# Recognition of a bacterial restriction endonuclease by a nanobody

Target, a bacterial restriction endonuclease: MEHKFQAYLHENYSYVEGSSAKGIDFPELLVDMKVTSIRQPQSSCPFKSARQKIFGLGYSLLVFVYDKTDDEKSHTGQLNIVHTIFVNSERTADFQTTSGIVKIIENEGNKDDLLAFFSERMLPVDEIEANRIADELLKEIPEIGYLTISNALQWRLQYRRVIEKADEVSGIIRVR

Starting nanobody, numbered sequentially along the chain: EVQLVESGGGLVQAGGSLRLSCVASGIIIRLSIIAWYRQPPGNERDWVATIIGDLILYADSVKGRFTVSRDNAKNTLYLQMNSLEPEDTATYYCWDLQRNIWGQGTLVTVSS

Structure prediction before any mutation:
Amino acid sequence: MEHKFQAYLHENYSYVEGSSAKGIDFPELLVDMKVTSIRQPQSSCPFKSARQKIFGLGYSLLVFVYDKTDDEKSHTGQLNIVHTIFVNSERTADFQTTSGIVKIIENEGNKDDLLAFFSERMLPVDEIEANRIADELLKEIPEIGYLTISNALQWRLQYRRVIEKADEVSGIIRVR
Amino acid sequence: EVQLVESGGGLVQAGGSLRLSCVASGIIIRLSIIAWYRQPPGNERDWVATIIGDLILYADSVKGRFTVSRDNAKNTLYLQMNSLEPEDTATYYCWDLQRNIWGQGTLVTVSS
Repeated sequence: MEHKFQAYLHENYSYVEGSSAKGIDFPELLVDMKVTSIRQPQSSCPFKSARQKIFGLGYSLLVFVYDKTDDEKSHTGQLNIVHTIFVNSERTADFQTTSGIVKIIENEGNKDDLLAFFSERMLPVDEIEANRIADELLKEIPEIGYLTISNALQWRLQYRRVIEKADEVSGIIRVR
Repeated sequence: EVQLVESGGGLVQAGGSLRLSCVASGIIIRLSIIAWYRQPPGNERDWVATIIGDLILYADSVKGRFTVSRDNAKNTLYLQMNSLEPEDTATYYCWDLQRNIWGQGTLVTVSS
């Protein structure tokens, strides 16, 4: 997959004079590049953090989504990228978690309501951190995030919603 | 204070060339994601090109004719436009995608 993706970049993108596609990463931009399948648009989540589910990953995402059919044996090594989506960092939080928090605060819920919600969602927080987060949320309501960050044994970033909402939600932009 | 200022627009005959500049202040262009958009008269804005680090993406309608380059010392992004057609007539904008900051635009008119 990485070899096909590098070929895609060489065929479809240009580079600043004196640069190449080899070893492309964007650490200074705070952008992480992801390549994923349209059938299950997801990637591994690098850490398990309640703060990231609520506030976002701390960086933006550039997501390349490919479509690979069962007839791939009859084709060359070309990678069929069908979506390229930029997700700004504040949109990288978990949709269900942020939507639930916003609903509680908008219905004039208190700190105990937030703490109960954290427990119900099984967020990985101890009592001290949960209280700190709840106090922060009562001072400033979070942005609604558009990833799904699953709580399964191995956490995943799921991109279906950002693909669907590209160009419809601030901070989720179709690049191509 | 973050500002983007476009310049270099003007009147040119079909087949001609122009180079647009986008000068940034308050940000470092090398560390930003910047796009060129254009708005033809009476129409919606169209995407032209985006630079992400050293990677450059072009709209199909301008690929091969337009080239993006960057001068880090001048904190300036360029759009070299060659083989201009009347359909390229538009106000051209640079946009800081991450900060949602637009420049004021520079008008390009391509006469037949």

All structures here are computed, so every effect on binding is a prediction and not a measurement.

Design 1. The nanobody mutations I56P and L57I, in CDR2, were computed to be strongly unfavorable. I56 had formed a backbone hydrogen bond with target S14, while L57 lay against target Y13 and V175. The mutant could not be placed reliably on the target. Proline lacks an amide hydrogen and may have disrupted the backbone pairing, though L57I could have contributed.

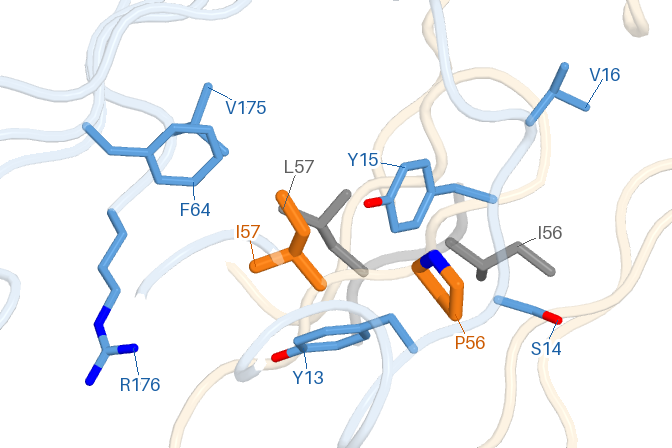
I56P and L57I beside target Y13, S14, V16 and V175, with old side chains gray, new ones orange and target residues blue. These views use one predicted model apiece and draw its polar contacts as dashes; the discussion ignores those that don't recur across predictions.

Design 2. With D54V in CDR2 and N100E in CDR3, the starting nanobody was predicted to bind much more tightly. V54 gave up the aspartate's hydrogen bond to target S19 but kept its backbone bond with target V16. N100 had made no lasting contact, whereas the longer glutamate touched target I173 and hydrogen-bonded to S170 and the G171 backbone. That added reach plausibly helped, although the mutations were not separated. This became the best design so far.

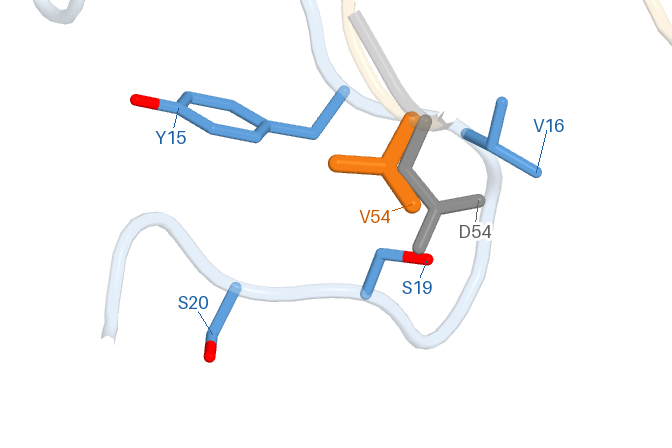
D54V beside target V16 and S19.

Design 3. Computed binding went down sharply when T50R and L57M were added in CDR2. T50 had only grazed target V175, and arginine reached the backbone of target R174. M57 kept target Y13 but exchanged R176 for V175, and nanobody E100 lost target I173. A large cation near the target's arginines may have cost more than its hydrogen bond returned. Design 2 was retained.

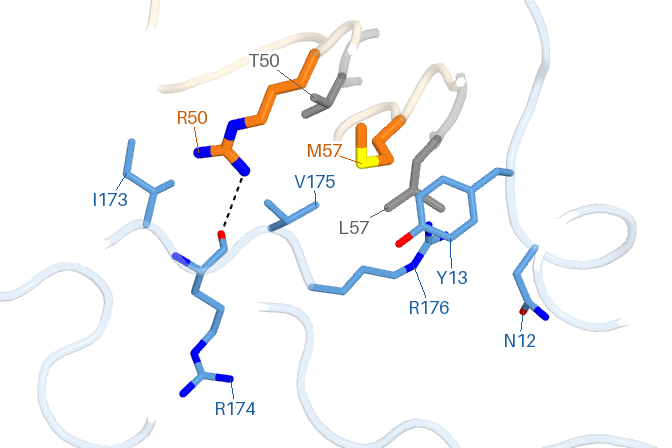
T50R and L57M beside target Y13, R174, V175 and R176.

Design 4. The combination of V54T and the CDR3 mutation W95D was far inferior to design 2 by the score. T54 preserved the backbone bond to target V16 and the contact with S19. D95 lost the tryptophan's hold on target I173, as did the nanobody's E100. Replacing a broad ring with a short carboxylate beside a nonpolar residue was the likelier cause.

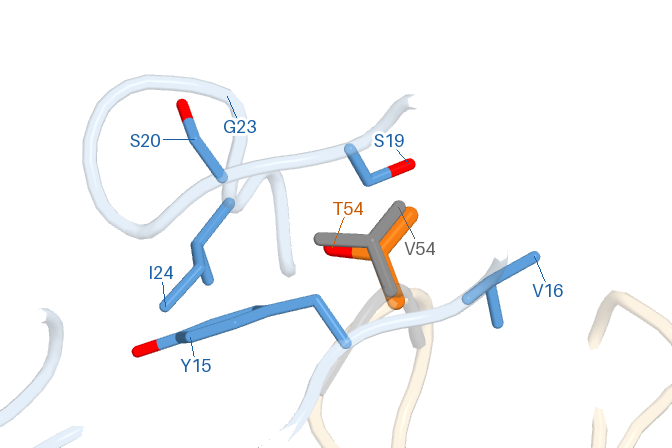
V54T beside target V16 and S19.

Design 5. Together, G53D and L55V in CDR2 were predicted to be very harmful. Glycine had scarcely met the target, whereas D53 pressed against target F26 and L29. V55 touched the same target residues as leucine, Y13, Y15 and I24. A charge against hydrophobic side chains, or the loss of glycine's flexibility, could explain the result. Design 2 stood.

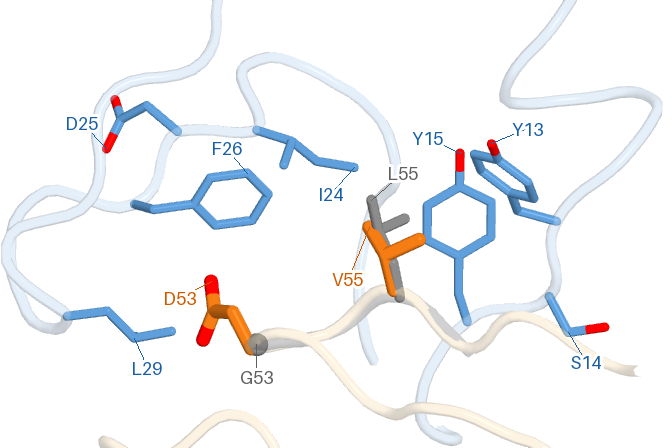
G53D and L55V beside target Y13, Y15, I24, F26 and L29.

Design 6. The CDR1 mutations R30F and L31G were computed to be unfavorable. R30 had formed a salt bridge with target E28, which phenylalanine could touch but not pair with. G31 all but lost the leucine's contact with the same glutamate. Both changes presumably loosened this part of the interface, and neither was kept.

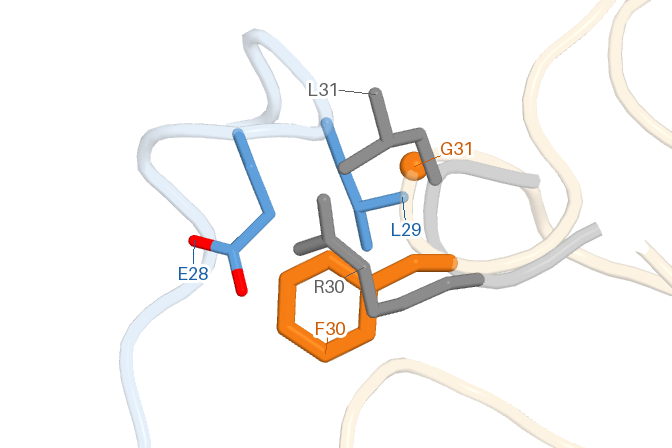
R30F and L31G beside target E28 and L29.

Design 7. A nanobody carrying I56L and the CDR3 mutation L97Y was predicted to bind much more weakly than design 2. L56 kept the backbone bond with target S14 and added Y15, while Y97 added target V175 to F86 and I173. Nanobody L55 lost target I24, but the contacts did not readily explain so large a decline.

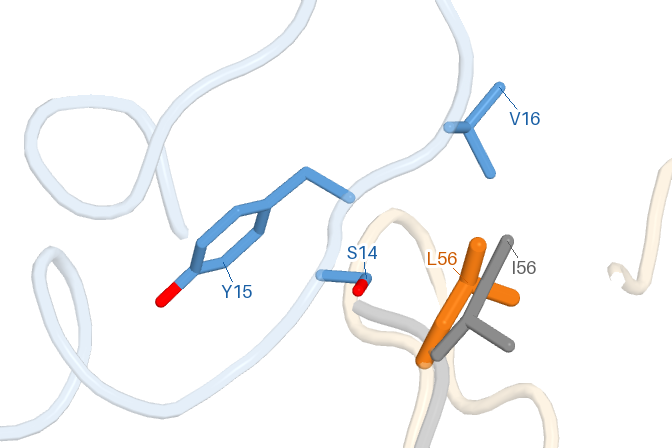
I56L beside target S14, Y15 and V16.

Design 8. L31N with L57H proved superior to design 2 by the score. N31 touched target E28, as leucine had. H57 stayed against target Y13 and R176 and added a hydrogen bond to the R176 backbone, which a leucine side chain cannot make. Nanobody T50 also bonded to that backbone, and L97 gained target V175. Better polar pairing at the target's C-terminus may have been responsible. This became the best design so far.

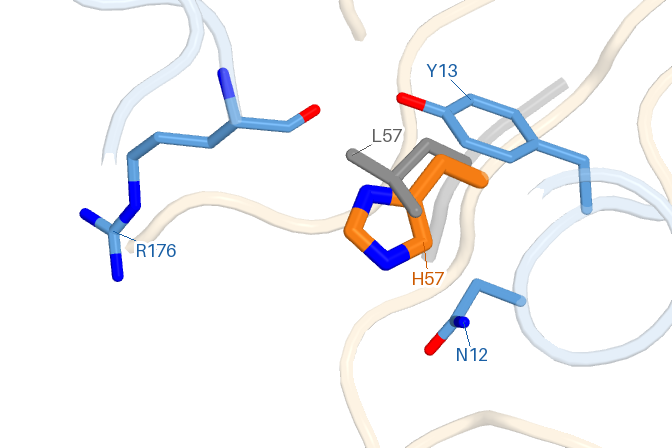
L57H beside target Y13 and R176.

Design 9. The pair N31R and V54A was predicted to be harmless, leaving binding about unchanged. R31 lay against target E28 without forming a salt bridge. A54 traded target S19 for G23 and kept the backbone bond with V16. Both positions appeared tolerant, unless opposing effects canceled. Design 8 remained the reference.

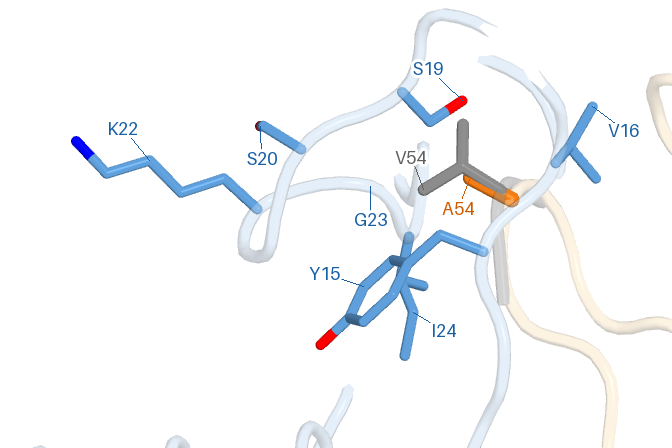
V54A beside target V16, S19 and G23.

Design 10. H57Q and E100L sent computed binding far down, and no dependable binding geometry emerged. H57 had engaged target Y13 and R176, and E100 had hydrogen-bonded to target S170 and G171. Leucine cannot make those side-chain bonds, and glutamine lacks histidine's ring, so both anchors may have weakened at once. Neither mutation was kept.

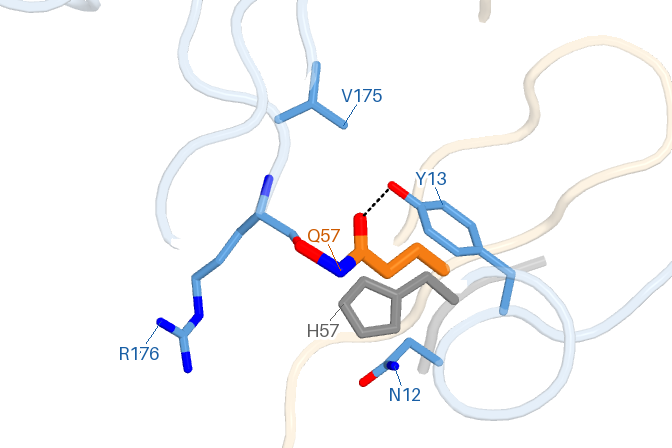
H57Q beside target Y13 and R176.

Design 11. Adding S32T in CDR1 and H57R to design 8 was computed to be favorable. T32, like serine, only brushed target L29. R57 reproduced the histidine's contacts with target Y13 and R176, including the hydrogen bond to the R176 backbone, while nanobody I33 lost target F86. Arginine's long, flexible side chain may have fitted better, but the contacts did not show why. This became the best design so far.

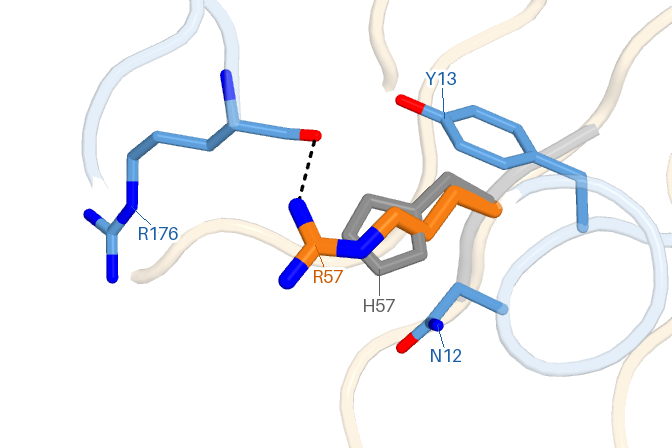
H57R beside target Y13 and R176.

Design 12. With I56N and R57H, the nanobody was predicted to bind more weakly. N56 retained the backbone bond with target S14 but lost the isoleucine's packing against S14 and V16. H57 made the same contacts as arginine. Lost nonpolar contact was a reasonable explanation, though the reversion at 57 may have shared the cost. Design 11 stood.

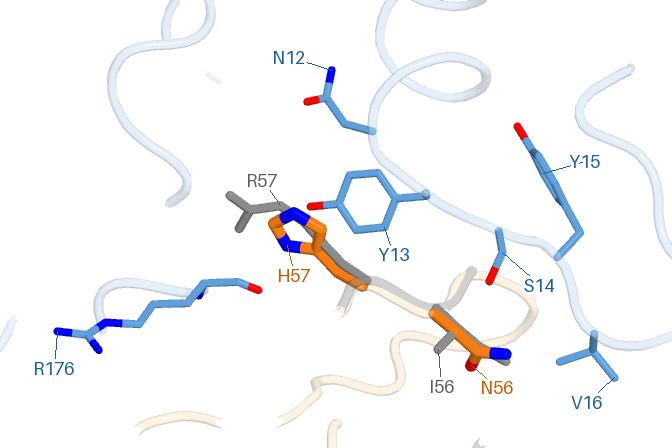
I56N and R57H beside target Y13, S14, V16 and R176.

Design 13. T50Q and G53I were computed to be highly unfavorable. Q50 remained at the fringe of target V175 and R176, while I53 reached target L29 and V31. Despite some gains elsewhere, nanobody N31, I52 and W95 lost target E28, F26 and I173, respectively. Added bulk seemed to have shifted the loops, and both mutations were dropped.

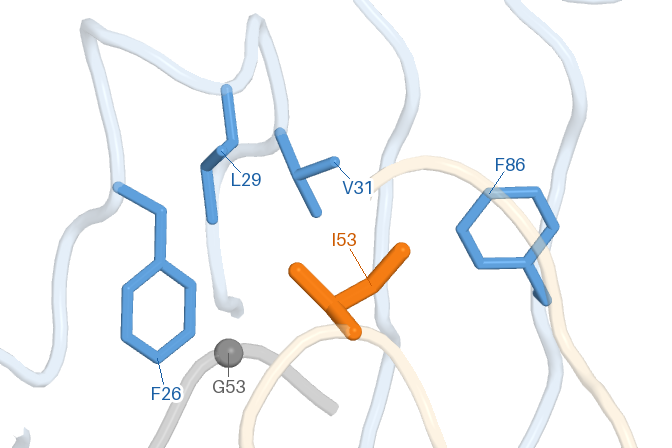
G53I beside target F26, L29 and V31.

Design 14. Introducing R30G and G53L gave a nanobody inferior to design 11 by the score. By this stage R30 made only glancing contact with target E28 and L29, so glycine removed little direct interaction. L53 met target F26, but nanobody N31 lost target E28. Even a hydrophobic side chain at 53 brought no net benefit, perhaps because the loop needed glycine's flexibility.

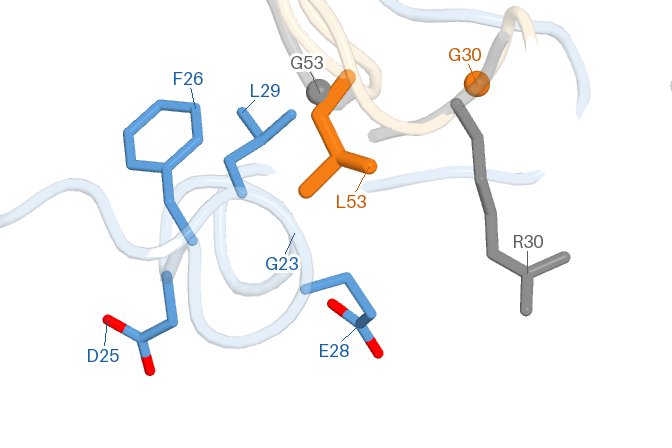
R30G and G53L beside target F26, E28 and L29.

Design 15. Computed binding went down with T32V and the CDR2 mutation I52T. Position 32 stayed on the margin of target L29. I52 had spanned target F26 and L62, whereas the smaller, more polar threonine reached only F26. Poorer filling of this hydrophobic patch probably outweighed the restored contact between nanobody I33 and target F86. Design 11 was retained.

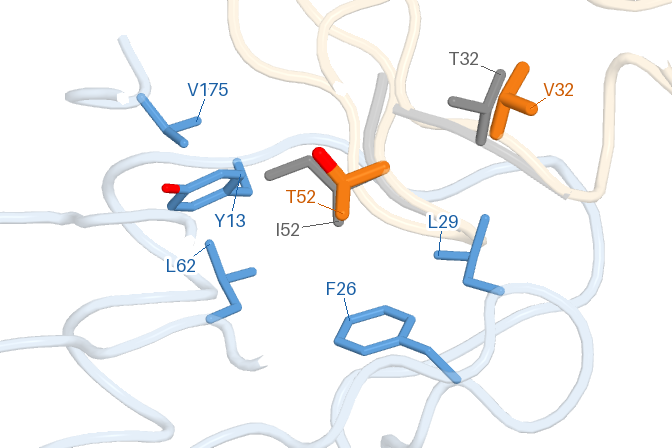
T32V and I52T beside target F26, L29 and L62.

Design 16. G53R combined with L55W was predicted to be harmful. R53 lay along target F26 and L29 and formed a salt bridge with E28. W55 kept target Y13 and Y15 and exchanged F26 for L9 and I24, while nanobody I56 lost its packing against target S14. The larger residues may have crowded the loop, and neither was carried forward.

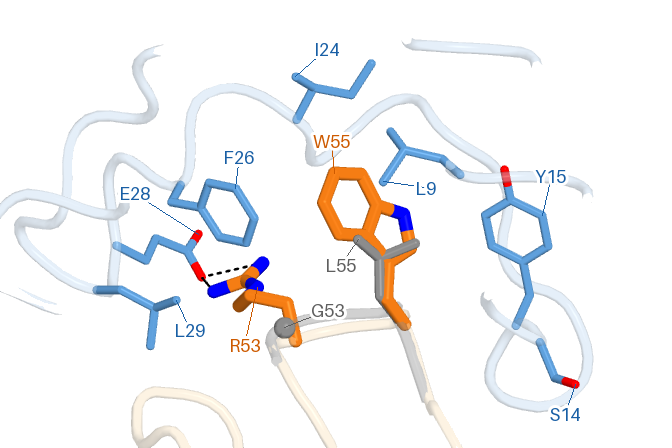
G53R and L55W beside target L9, Y15, I24, F26 and E28.

Design 17. The mutations T50D and I56R were predicted to make binding much weaker. D50 hardly touched target V175, and R56 preserved the isoleucine's contacts with target S14 and V16. Nanobody L97 lost target V175. The contacts changed too little to explain the decline, though placing charges beside these valines may have been costly.

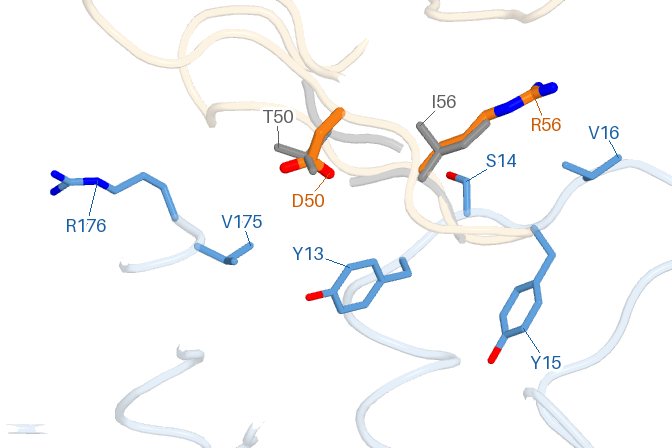
T50D and I56R beside target S14, V16 and V175.

Design 11 was the best overall and was predicted to bind far more tightly than the start, with a confidently modeled interface. It carried L31N, S32T, D54V, L57R and N100E.

Final nanobody: EVQLVESGGGLVQAGGSLRLSCVASGIIIRNTIIAWYRQPPGNERDWVATIIGVLIRYADSVKGRFTVSRDNAKNTLYLQMNSLEPEDTATYYCWDLQREIWGQGTLVTVSS

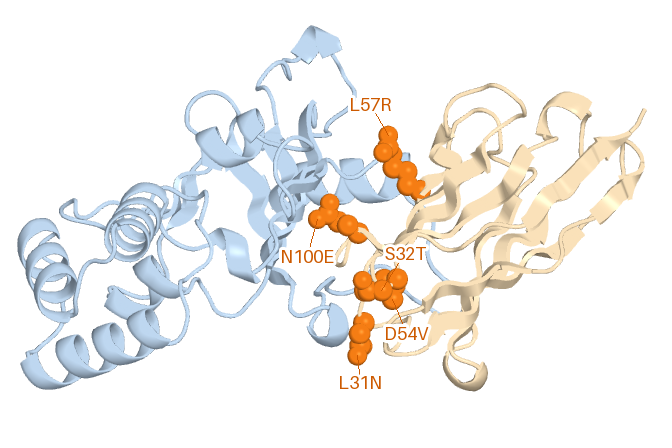
The final complex, with the target pale blue, the nanobody pale orange and side chains that differ from the start as orange spheres.

The predictions favored a CDR2 that paired its backbone at 54 and 56 with target V16 and S14, supported by aliphatic side chains: I52 against target F26 and L62, L55 against target Y13, Y15 and F26, and I56 against target V16. Valine or alanine appeared adequate at 54. At 57 they favored arginine or histidine, able to lie against target Y13 and hydrogen-bond to the R176 backbone. In CDR3, they favored hydrophobic W95 and L97 over the target patch of F86, I173 and V175, a backbone bond from Q98 to target N88, and glutamate at 100 to reach target S170 and G171.

The predictions argued against replacing nanobody T50, G53 or I56, shortening I52, or removing the ring at 95 or the carboxylate at 100. Because mutations came in pairs, each of these preferences remained an inference. Extra contacts, even a salt bridge, did not by themselves improve predicted binding.